The target is the core-binding (CB) domain-containing protein from Actinocatenispora sera.

Target sequence: MFRDYAEQWMRGQTFDESTRESVEYRVRKHLYPMLGDRPLSKINPGLIRDWDRSLYDVLSASTRSVVFAHLRAILGAAVDDEKIVKNPCTARSVRQPRH

Starting antibody Fv, numbered sequentially along each chain: VH: DVQLQESGPSLVKPSQTLSLTCSVTGDSISRGWWSWIRKFPGNRLEYMGYVYETGSALYNPSLKSRISITRDTSKNQYYLDLNSVTTEDTATYYCANSDLDYWGQGTLVTVSA VL: DIVLTQSPATLSVTPGNSVSLSCRASQSVDGNLHWYQQKSHESPRLLIKYISERESGIPSRFRGRGRGTRFRLSINSVETEDFGMYFCQQDLEFPITFGGGTKLEIK

Modelled complex:
Amino acid sequence: MFRDYAEQWMRGQTFDESTRESVEYRVRKHLYPMLGDRPLSKINPGLIRDWDRSLYDVLSASTRSVVFAHLRAILGAAVDDEKIVKNPCTARSVRQPRH
Amino acid sequence: DVQLQESGPSLVKPSQTLSLTCSVTGDSISRGWWSWIRKFPGNRLEYMGYVYETGSALYNPSLKSRISITRDTSKNQYYLDLNSVTTEDTATYYCANSDLDYWGQGTLVTVSA
Amino acid sequence: DIVLTQSPATLSVTPGNSVSLSCRASQSVDGNLHWYQQKSHESPRLLIKYISERESGIPSRFRGRGRGTRFRLSINSVETEDFGMYFCQQDLEFPITFGGGTKLEIK
């Protein structure tokens, strides 16, 4: 599940304490409600667009951009760890929320 | 229907550890995150921290050196330990679920010599 | 920490009149601003989530509005059961923080 991998990824990072606290909170608060119980292989570009749309009226584009960067970093590490073949955050149909 | 109930001593001496239990019924504490909040005599609310479903916890930086939040999923209970208390820790202590829409009834803890 | 400043600290009102309570954040909390009511000897009760969404069972006389850093809770035609403390709360960033509260009391 995405949440199990993301928790492992956060434990393995060399964040300072304040950064760790912020990243852990954002990931748990803003990614897990839609993505946390999904298998890594089922997090496709469509689901990421659905996630961004679901938060459009709640989170600012600036905040969604920060949270998206966390998602991209986690799934990038999943590629490096051979858990998935390709990072869905890099798909042409997926854009970082800033516009 | 989620219910939370705080239990523990109502009087604690300065320098001791304040220890409280939250008993949860109607939901499993193995999922989500589970909070402690306190209200001081002047009606100021302070979010103390939470224990997450993995057993890890996040603490308010103002309390980090003194606070521990733990759980026992087999009893469906989670716990607050606050070390080295002073009279400034006199407050009503609440447990609450992750969305803060279900709260316990609160327990007043007085720190007095 | 994100500081939530509520004003006024105390608001005296005659039942039947309408009031508006203010909450100002030290930085944007986006839409992650919620309102609680707390009556004497009771636990806090969630009234409004995400700026304007009434919790189940909350009367329509309670309305929330705002954006970013400035938020208001309106109570139209205040009833006697409405007297008590009102808190705003943000959960955009950790630590979760509450406003200092507004006491709504009978005039």

All structures and binding outcomes here are computer predictions, with designs ranked by a modelled interface score rather than by experiment.

The first candidate combined heavy-chain E53S with light-chain N32T and I96P. Glu53 had formed a salt bridge with the target's Arg3, Asn32 had grazed target residues including Val58 and Leu59, and Ile96 had rested against the target's Tyr25. It ranked about level with the starting design, which remained the current lead. Ser53 made no steady contact and the other new side chains only brushed the target, suggesting that the salt bridge was dispensable.

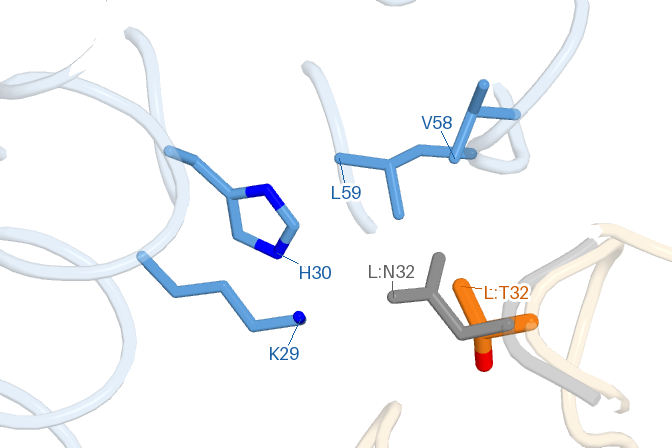
Light-chain N32T beside target Lys29, His30, Val58 and Leu59, with the old side chain gray, the new one orange and the target's residues blue. The close-ups each come from a single predicted structure, whose polar contacts are dashed; a bond that most other predictions lack is treated as absent in the text.

Next came heavy-chain Y50F with light-chain D30S and N32S. Tyr50 had hydrogen-bonded to the target's Arg28, and Asp30 to its Ser60 and Thr63, while Asn32 made only glancing contacts. The candidate ranked lower. The model could not place it reliably, so the loss of Tyr50's hydroxyl and Asp30's carboxylate were only suspects.

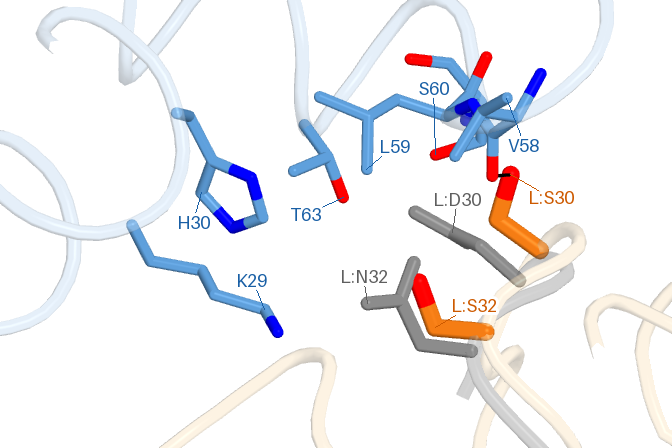
Light-chain D30S and N32S near target Val58, Leu59, Ser60 and Thr63.

Heavy-chain Y52M and A57Y both altered CDR-H2. Tyr52 had hydrogen-bonded to the target's Arg3 and lain against Glu7, Arg28 and Tyr32, whereas Ala57 had no steady partner. This pair was superior by the score and became the current lead. Met52 kept the packing on Arg28 and Tyr32, and Tyr57 gained a backbone hydrogen bond to Arg28. Neighbouring heavy-chain residues lost contacts, so the loop may have resettled more favorably around that arginine.

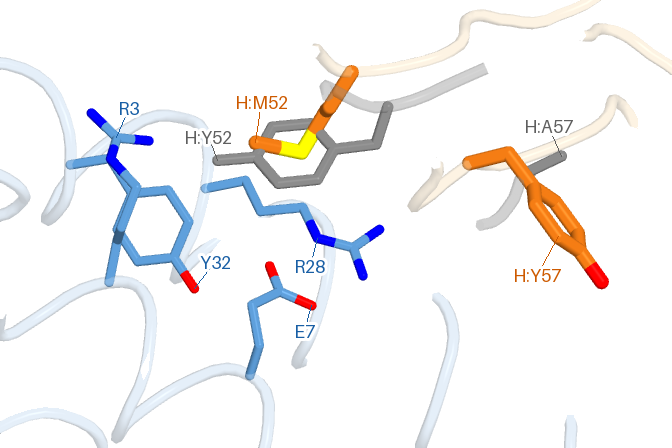
Heavy-chain Y52M and A57Y with target Arg3, Glu7, Arg28 and Tyr32.

Heavy-chain E53Y was then paired with light-chain N32T. By now Glu53 scarcely reached the target's Arg3, and Asn32 hydrogen-bonded to the backbone of its Val58. The candidate ranked higher, and both replacements were carried forward. Tyr53 lay against Arg3 and hydrogen-bonded to it, while Thr32 only skimmed Val58 and Leu59. The tyrosine was the likelier contributor, since an aromatic ring pairs well with arginine's flat, charged tip.

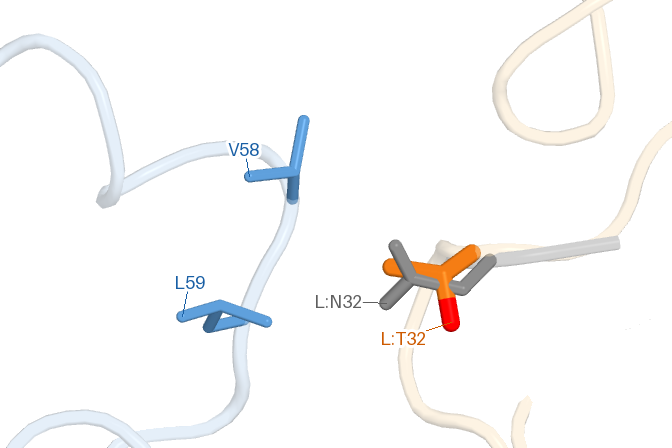
Light-chain N32T next to target Val58 and Leu59.

Another candidate carried heavy-chain Y50H with light-chain D30H and G31A. Tyr50 had held the target's Arg28, Asp30 had engaged its Leu59, Ser60 and Thr63, and Gly31 had shared a backbone hydrogen bond with its Val58. The result was far inferior by the score. No trustworthy pose emerged, and with both chains disturbed, no single replacement could be blamed.

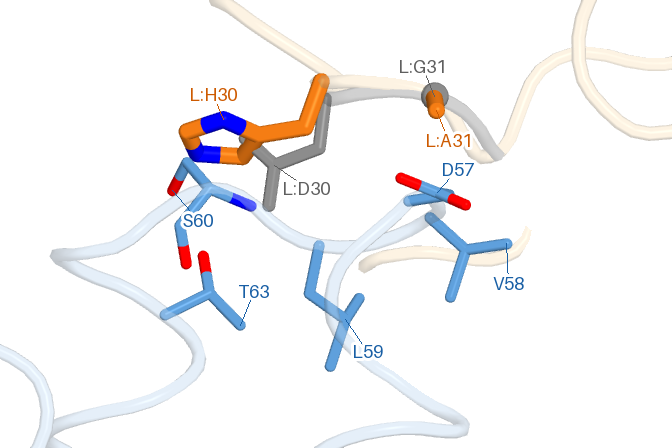
Light-chain D30H and G31A, laid onto the earlier design's pose, near target Asp57, Val58, Ser60 and Thr63.

Heavy-chain M52Y and L58A followed. Met52 had packed against the target's Arg28 and Tyr32, and Leu58 against its Glu21 and Tyr25. This candidate ranked far lower. Tyr52 added contacts with the target's Glu7, but Ala58 was too short to reach Tyr25, and heavy-chain Tyr50 and Tyr57 both lost contacts with Arg28. Either the thinner packing or the looser hold on that arginine could explain the drop.

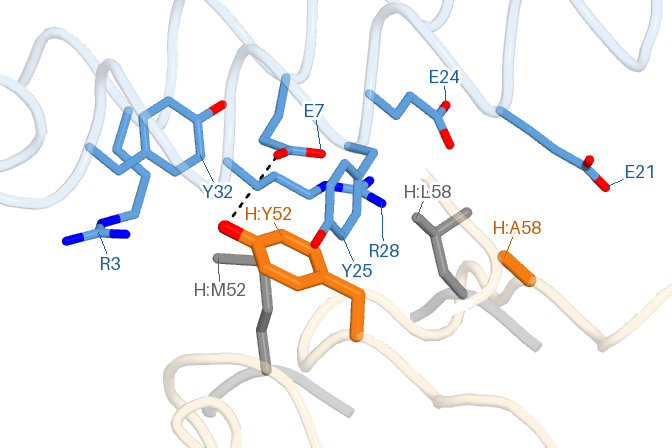
Heavy-chain M52Y and L58A among target Glu7, Glu21, Tyr25, Arg28 and Tyr32.

With heavy-chain Y50S and T54S, the residues replaced were a tyrosine that both packed against and hydrogen-bonded to the target's Arg28, and a threonine with no steady contact. The score put this pair far below the current lead. Ser50 made no lasting contact, Ser54 just brushed the target's Glu7, and heavy-chain Tyr57 lost its bond to Arg28. Serine has a hydroxyl too, but probably lacked the reach and surface of the tyrosine.

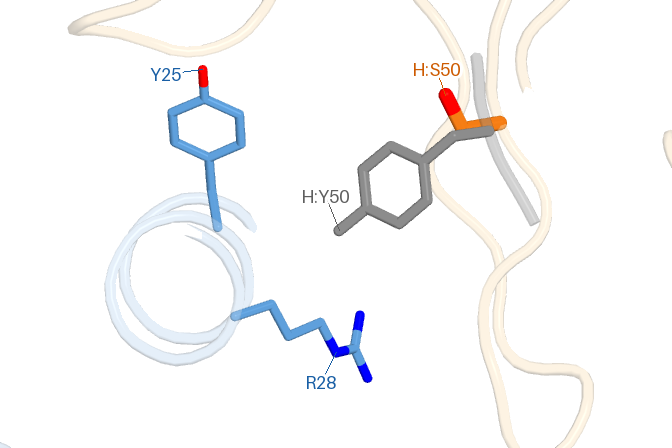
Heavy-chain Y50S beside target Tyr25 and Arg28.

Heavy-chain S56D was tested with light-chain D30N. Ser56 had hydrogen-bonded to the target's Glu7, and Asp30 to its Ser60 and Thr63. Their replacement proved far inferior by the score. Asp56 found a salt bridge with the target's Arg11 but sat close to the like charge of Glu7. Asn30 still bonded to Ser60 and Thr63, yet lost the Ser60 backbone bond and the Leu59 packing. Repulsion, a weakened light-chain anchor or both may have been responsible.

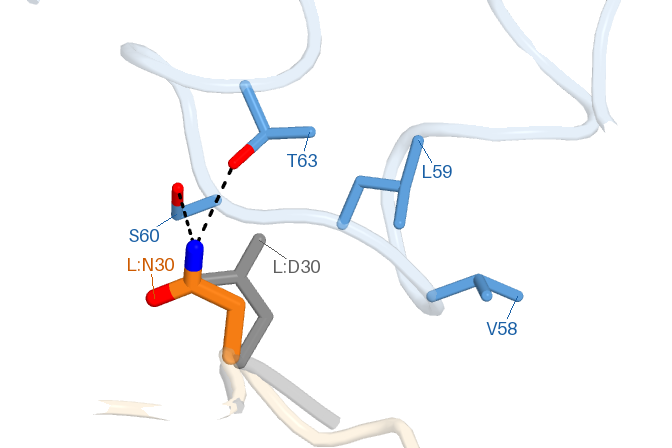
Light-chain D30N with target Val58, Leu59, Ser60 and Thr63.

Heavy-chain M52Y and Y57A restored the original residues at both positions. Met52 had lain against the target's Arg28 and Tyr32, and Tyr57's backbone had bonded to Arg28. The candidate ranked much lower. Tyr52 regained its contacts with the target's Arg3 and Glu7, but Ala57 had no steady partner and heavy-chain Tyr50 stopped packing on Arg28. This supported Met52 and Tyr57 as a pair, without separating their contributions.

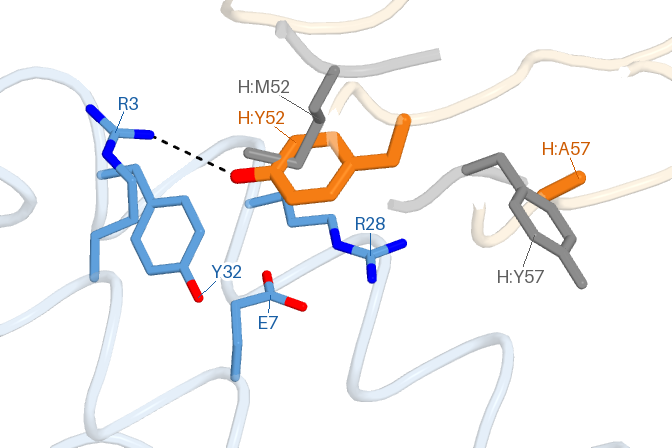
Heavy-chain M52Y and Y57A with target Arg3, Glu7, Arg28 and Tyr32.

The next candidate joined heavy-chain S56G and L58Q to light-chain G31N. On the target, Ser56 had bonded to Glu7, Leu58 had packed against Glu21 and Tyr25, and Gly31 had paired with the Val58 backbone. It ranked higher and took over as the current lead. Gly56 gave up its bond, but Gln58 kept the Tyr25 packing and hydrogen-bonded to the Glu21 backbone. Asn31 preserved the Val58 bond, added another to the target's Asp57 backbone and packed against both. The neutral amides plausibly helped by supplying hydrogen bonds near acidic residues without repelling them.

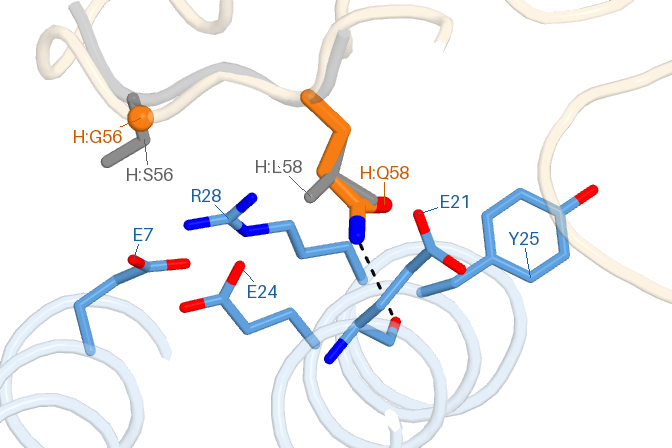
Heavy-chain L58Q and S56G near target Glu7, Glu21, Tyr25 and Arg28.

Light-chain D30L and I96F came next. Asp30 had been hydrogen-bonded to the target's Ser60 and Thr63, while Ile96 only grazed its Tyr25. By the score, this candidate was greatly inferior. Its placement was too uncertain to interpret, although leucine cannot make aspartate's side-chain hydrogen bonds, and phenylalanine may have been too bulky.

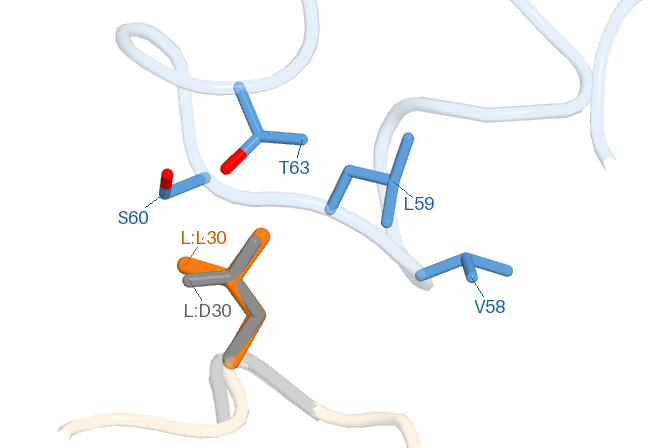
Light-chain D30L, laid onto the earlier design's pose, beside target Leu59, Ser60 and Thr63.

Heavy-chain S98F and light-chain D91K both changed residues facing the target's Lys29. Ser98 had barely met it, whereas Asp91 had formed a salt bridge with it. The pair ranked far lower. Lys91 put a positive charge beside Lys29, a likely penalty. Phe98 packed against Lys29 and the target's Tyr25, but heavy-chain Trp33 lost its own Tyr25 contact, so crowding may also have contributed.

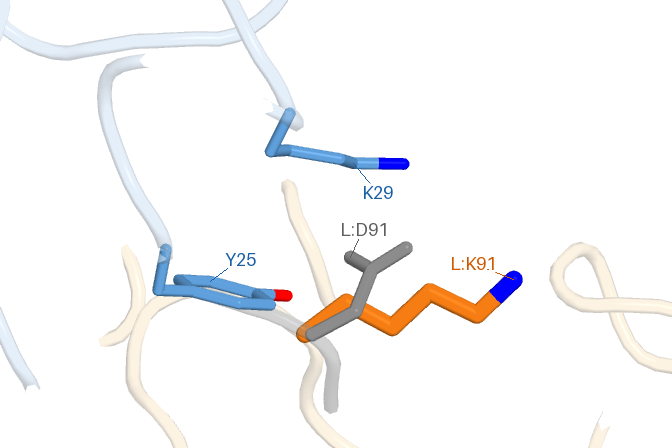
Light-chain D91K facing target Tyr25 and Lys29.

Heavy-chain Y57K was combined with light-chain F94P. Tyr57 had made its backbone bond to the target's Arg28, and Phe94 had covered its Glu21 and Tyr25. This candidate fell well down the ranking. Lys57 only brushed Arg28 and the target's Glu24, Pro94 kept just the Tyr25 contact, and heavy-chain Gln58 came away from Tyr25. Removing these aromatic rings probably loosened the fit along that target helix.

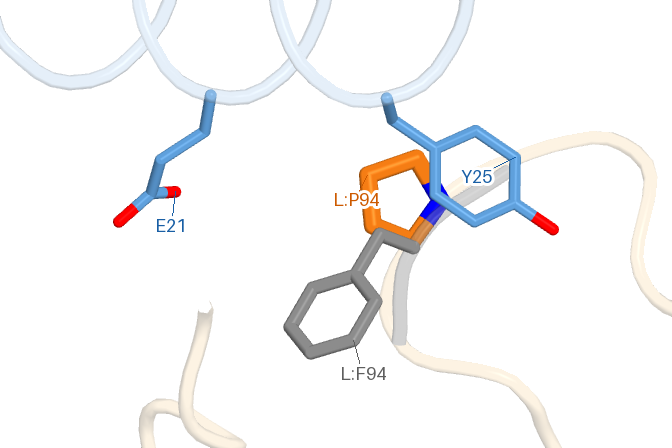
Light-chain F94P beside target Glu21 and Tyr25.

In heavy-chain Y53R and Q58M, the outgoing tyrosine had engaged the target's Arg3, and the glutamine its Glu21 backbone and Tyr25. The ranking hardly moved, and the current lead stayed. Arg53 had no steady contact, while Met58 spread across the target's Glu21, Glu24 and Tyr25. The broader packing may have offset the lost hydrogen bonds, or those bonds may have mattered little.

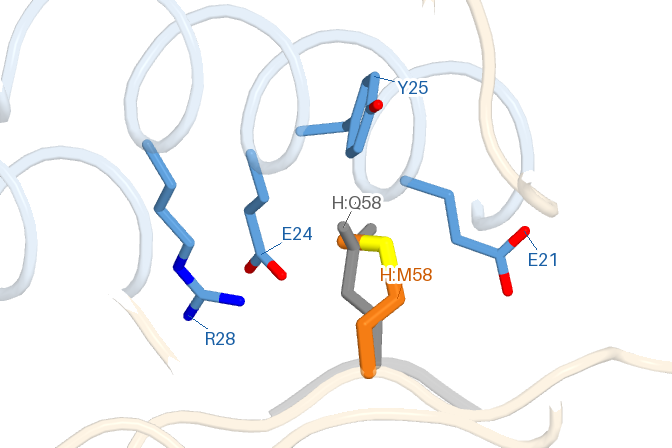
Heavy-chain Q58M with target Glu21, Glu24, Tyr25 and Arg28.

Light-chain D30E and Y50G replaced the aspartate bonded to the target's Ser60 and Thr63 and a tyrosine resting on its Val58. The candidate was about equal by the score and was not adopted. Glu30 retained the hydrogen bonds, including the one to the Ser60 backbone, while Gly50 lost contact. The carboxylate therefore seemed to matter more than its exact reach, and the light-chain tyrosine appeared expendable.

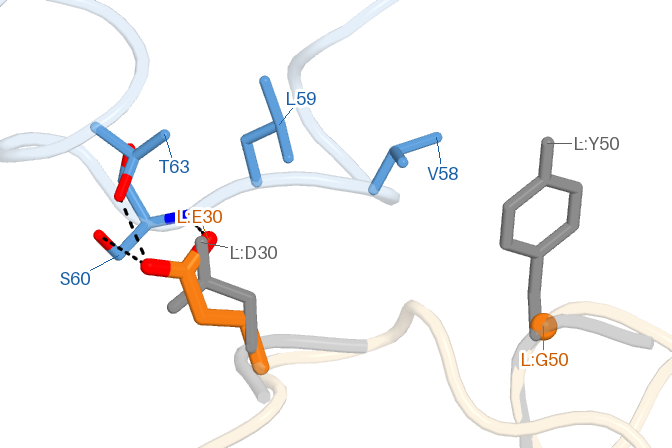
Light-chain D30E and Y50G near target Val58, Leu59, Ser60 and Thr63.

Heavy-chain Y57F was tried with light-chain N31D and Y50L. On the target, Tyr57 had bonded to Arg28, Asn31 had engaged Asp57 and Val58, and Tyr50 had packed against Val58. This combination ranked lower. Phe57 and Leu50 preserved their predecessors' contacts, but Asp31 held only Val58. That made N31D the likeliest cause, since aspartate lacks the amide's hydrogen-bond donor and would repel Asp57.

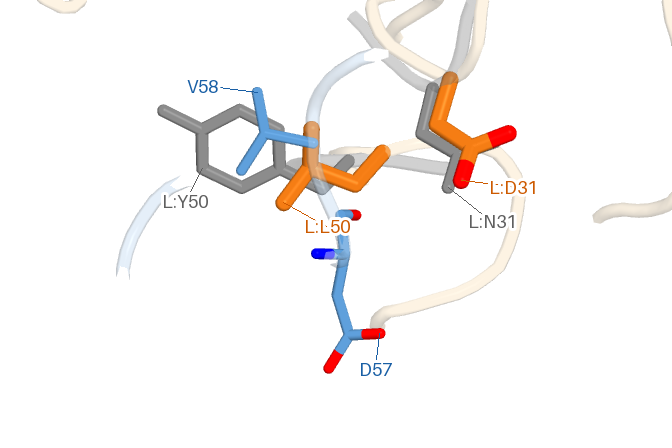
Light-chain N31D and Y50L beside target Asp57 and Val58.

The best design overall carried heavy-chain Y52M, E53Y, S56G, A57Y and L58Q with light-chain G31N and N32T. It ranked far higher than the start, with a confidently predicted interface.

Final sequence: VH: DVQLQESGPSLVKPSQTLSLTCSVTGDSISRGWWSWIRKFPGNRLEYMGYVMYTGGYQYNPSLKSRISITRDTSKNQYYLDLNSVTTEDTATYYCANSDLDYWGQGTLVTVSA VL: DIVLTQSPATLSVTPGNSVSLSCRASQSVDNTLHWYQQKSHESPRLLIKYISERESGIPSRFRGRGRGTRFRLSINSVETEDFGMYFCQQDLEFPITFGGGTKLEIK

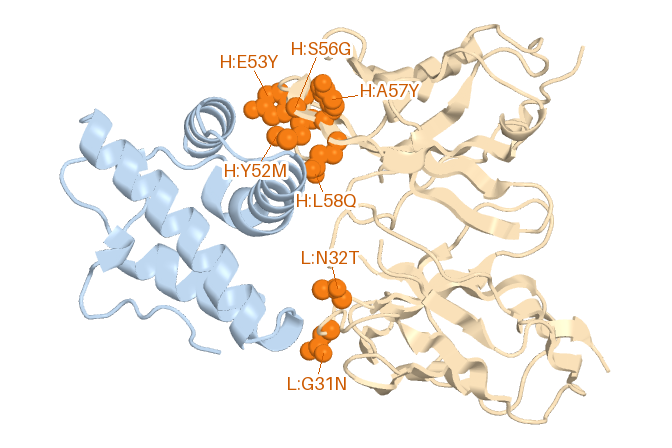
The final complex, with the target pale blue, the binder pale orange and side chains that differ from the start as orange spheres.

The predictions favored a binder that surrounded the target's Arg28 with heavy-chain Trp33, Tyr50, Met52 and the backbone of Tyr57. They also favored covering the target's Tyr25 with Trp33, light-chain Phe94 and a long side chain, glutamine or methionine, at heavy-chain 58. Heavy-chain Tyr53 suited the target's Arg3 but seemed less essential. In the light chain, the preferred residues were an acid at 30 for the target's Ser60 and Thr63, asparagine at 31 for its Asp57 and Val58, and aspartate at 91 for its Lys29.

Because replacements always came in groups, these preferences remained inferences. They argued against replacing heavy-chain Tyr50, removing the acid at light-chain 30, stripping aromatic rings from around the target's Tyr25 and Arg28, or placing like charges beside its Glu7, Lys29 or Asp57.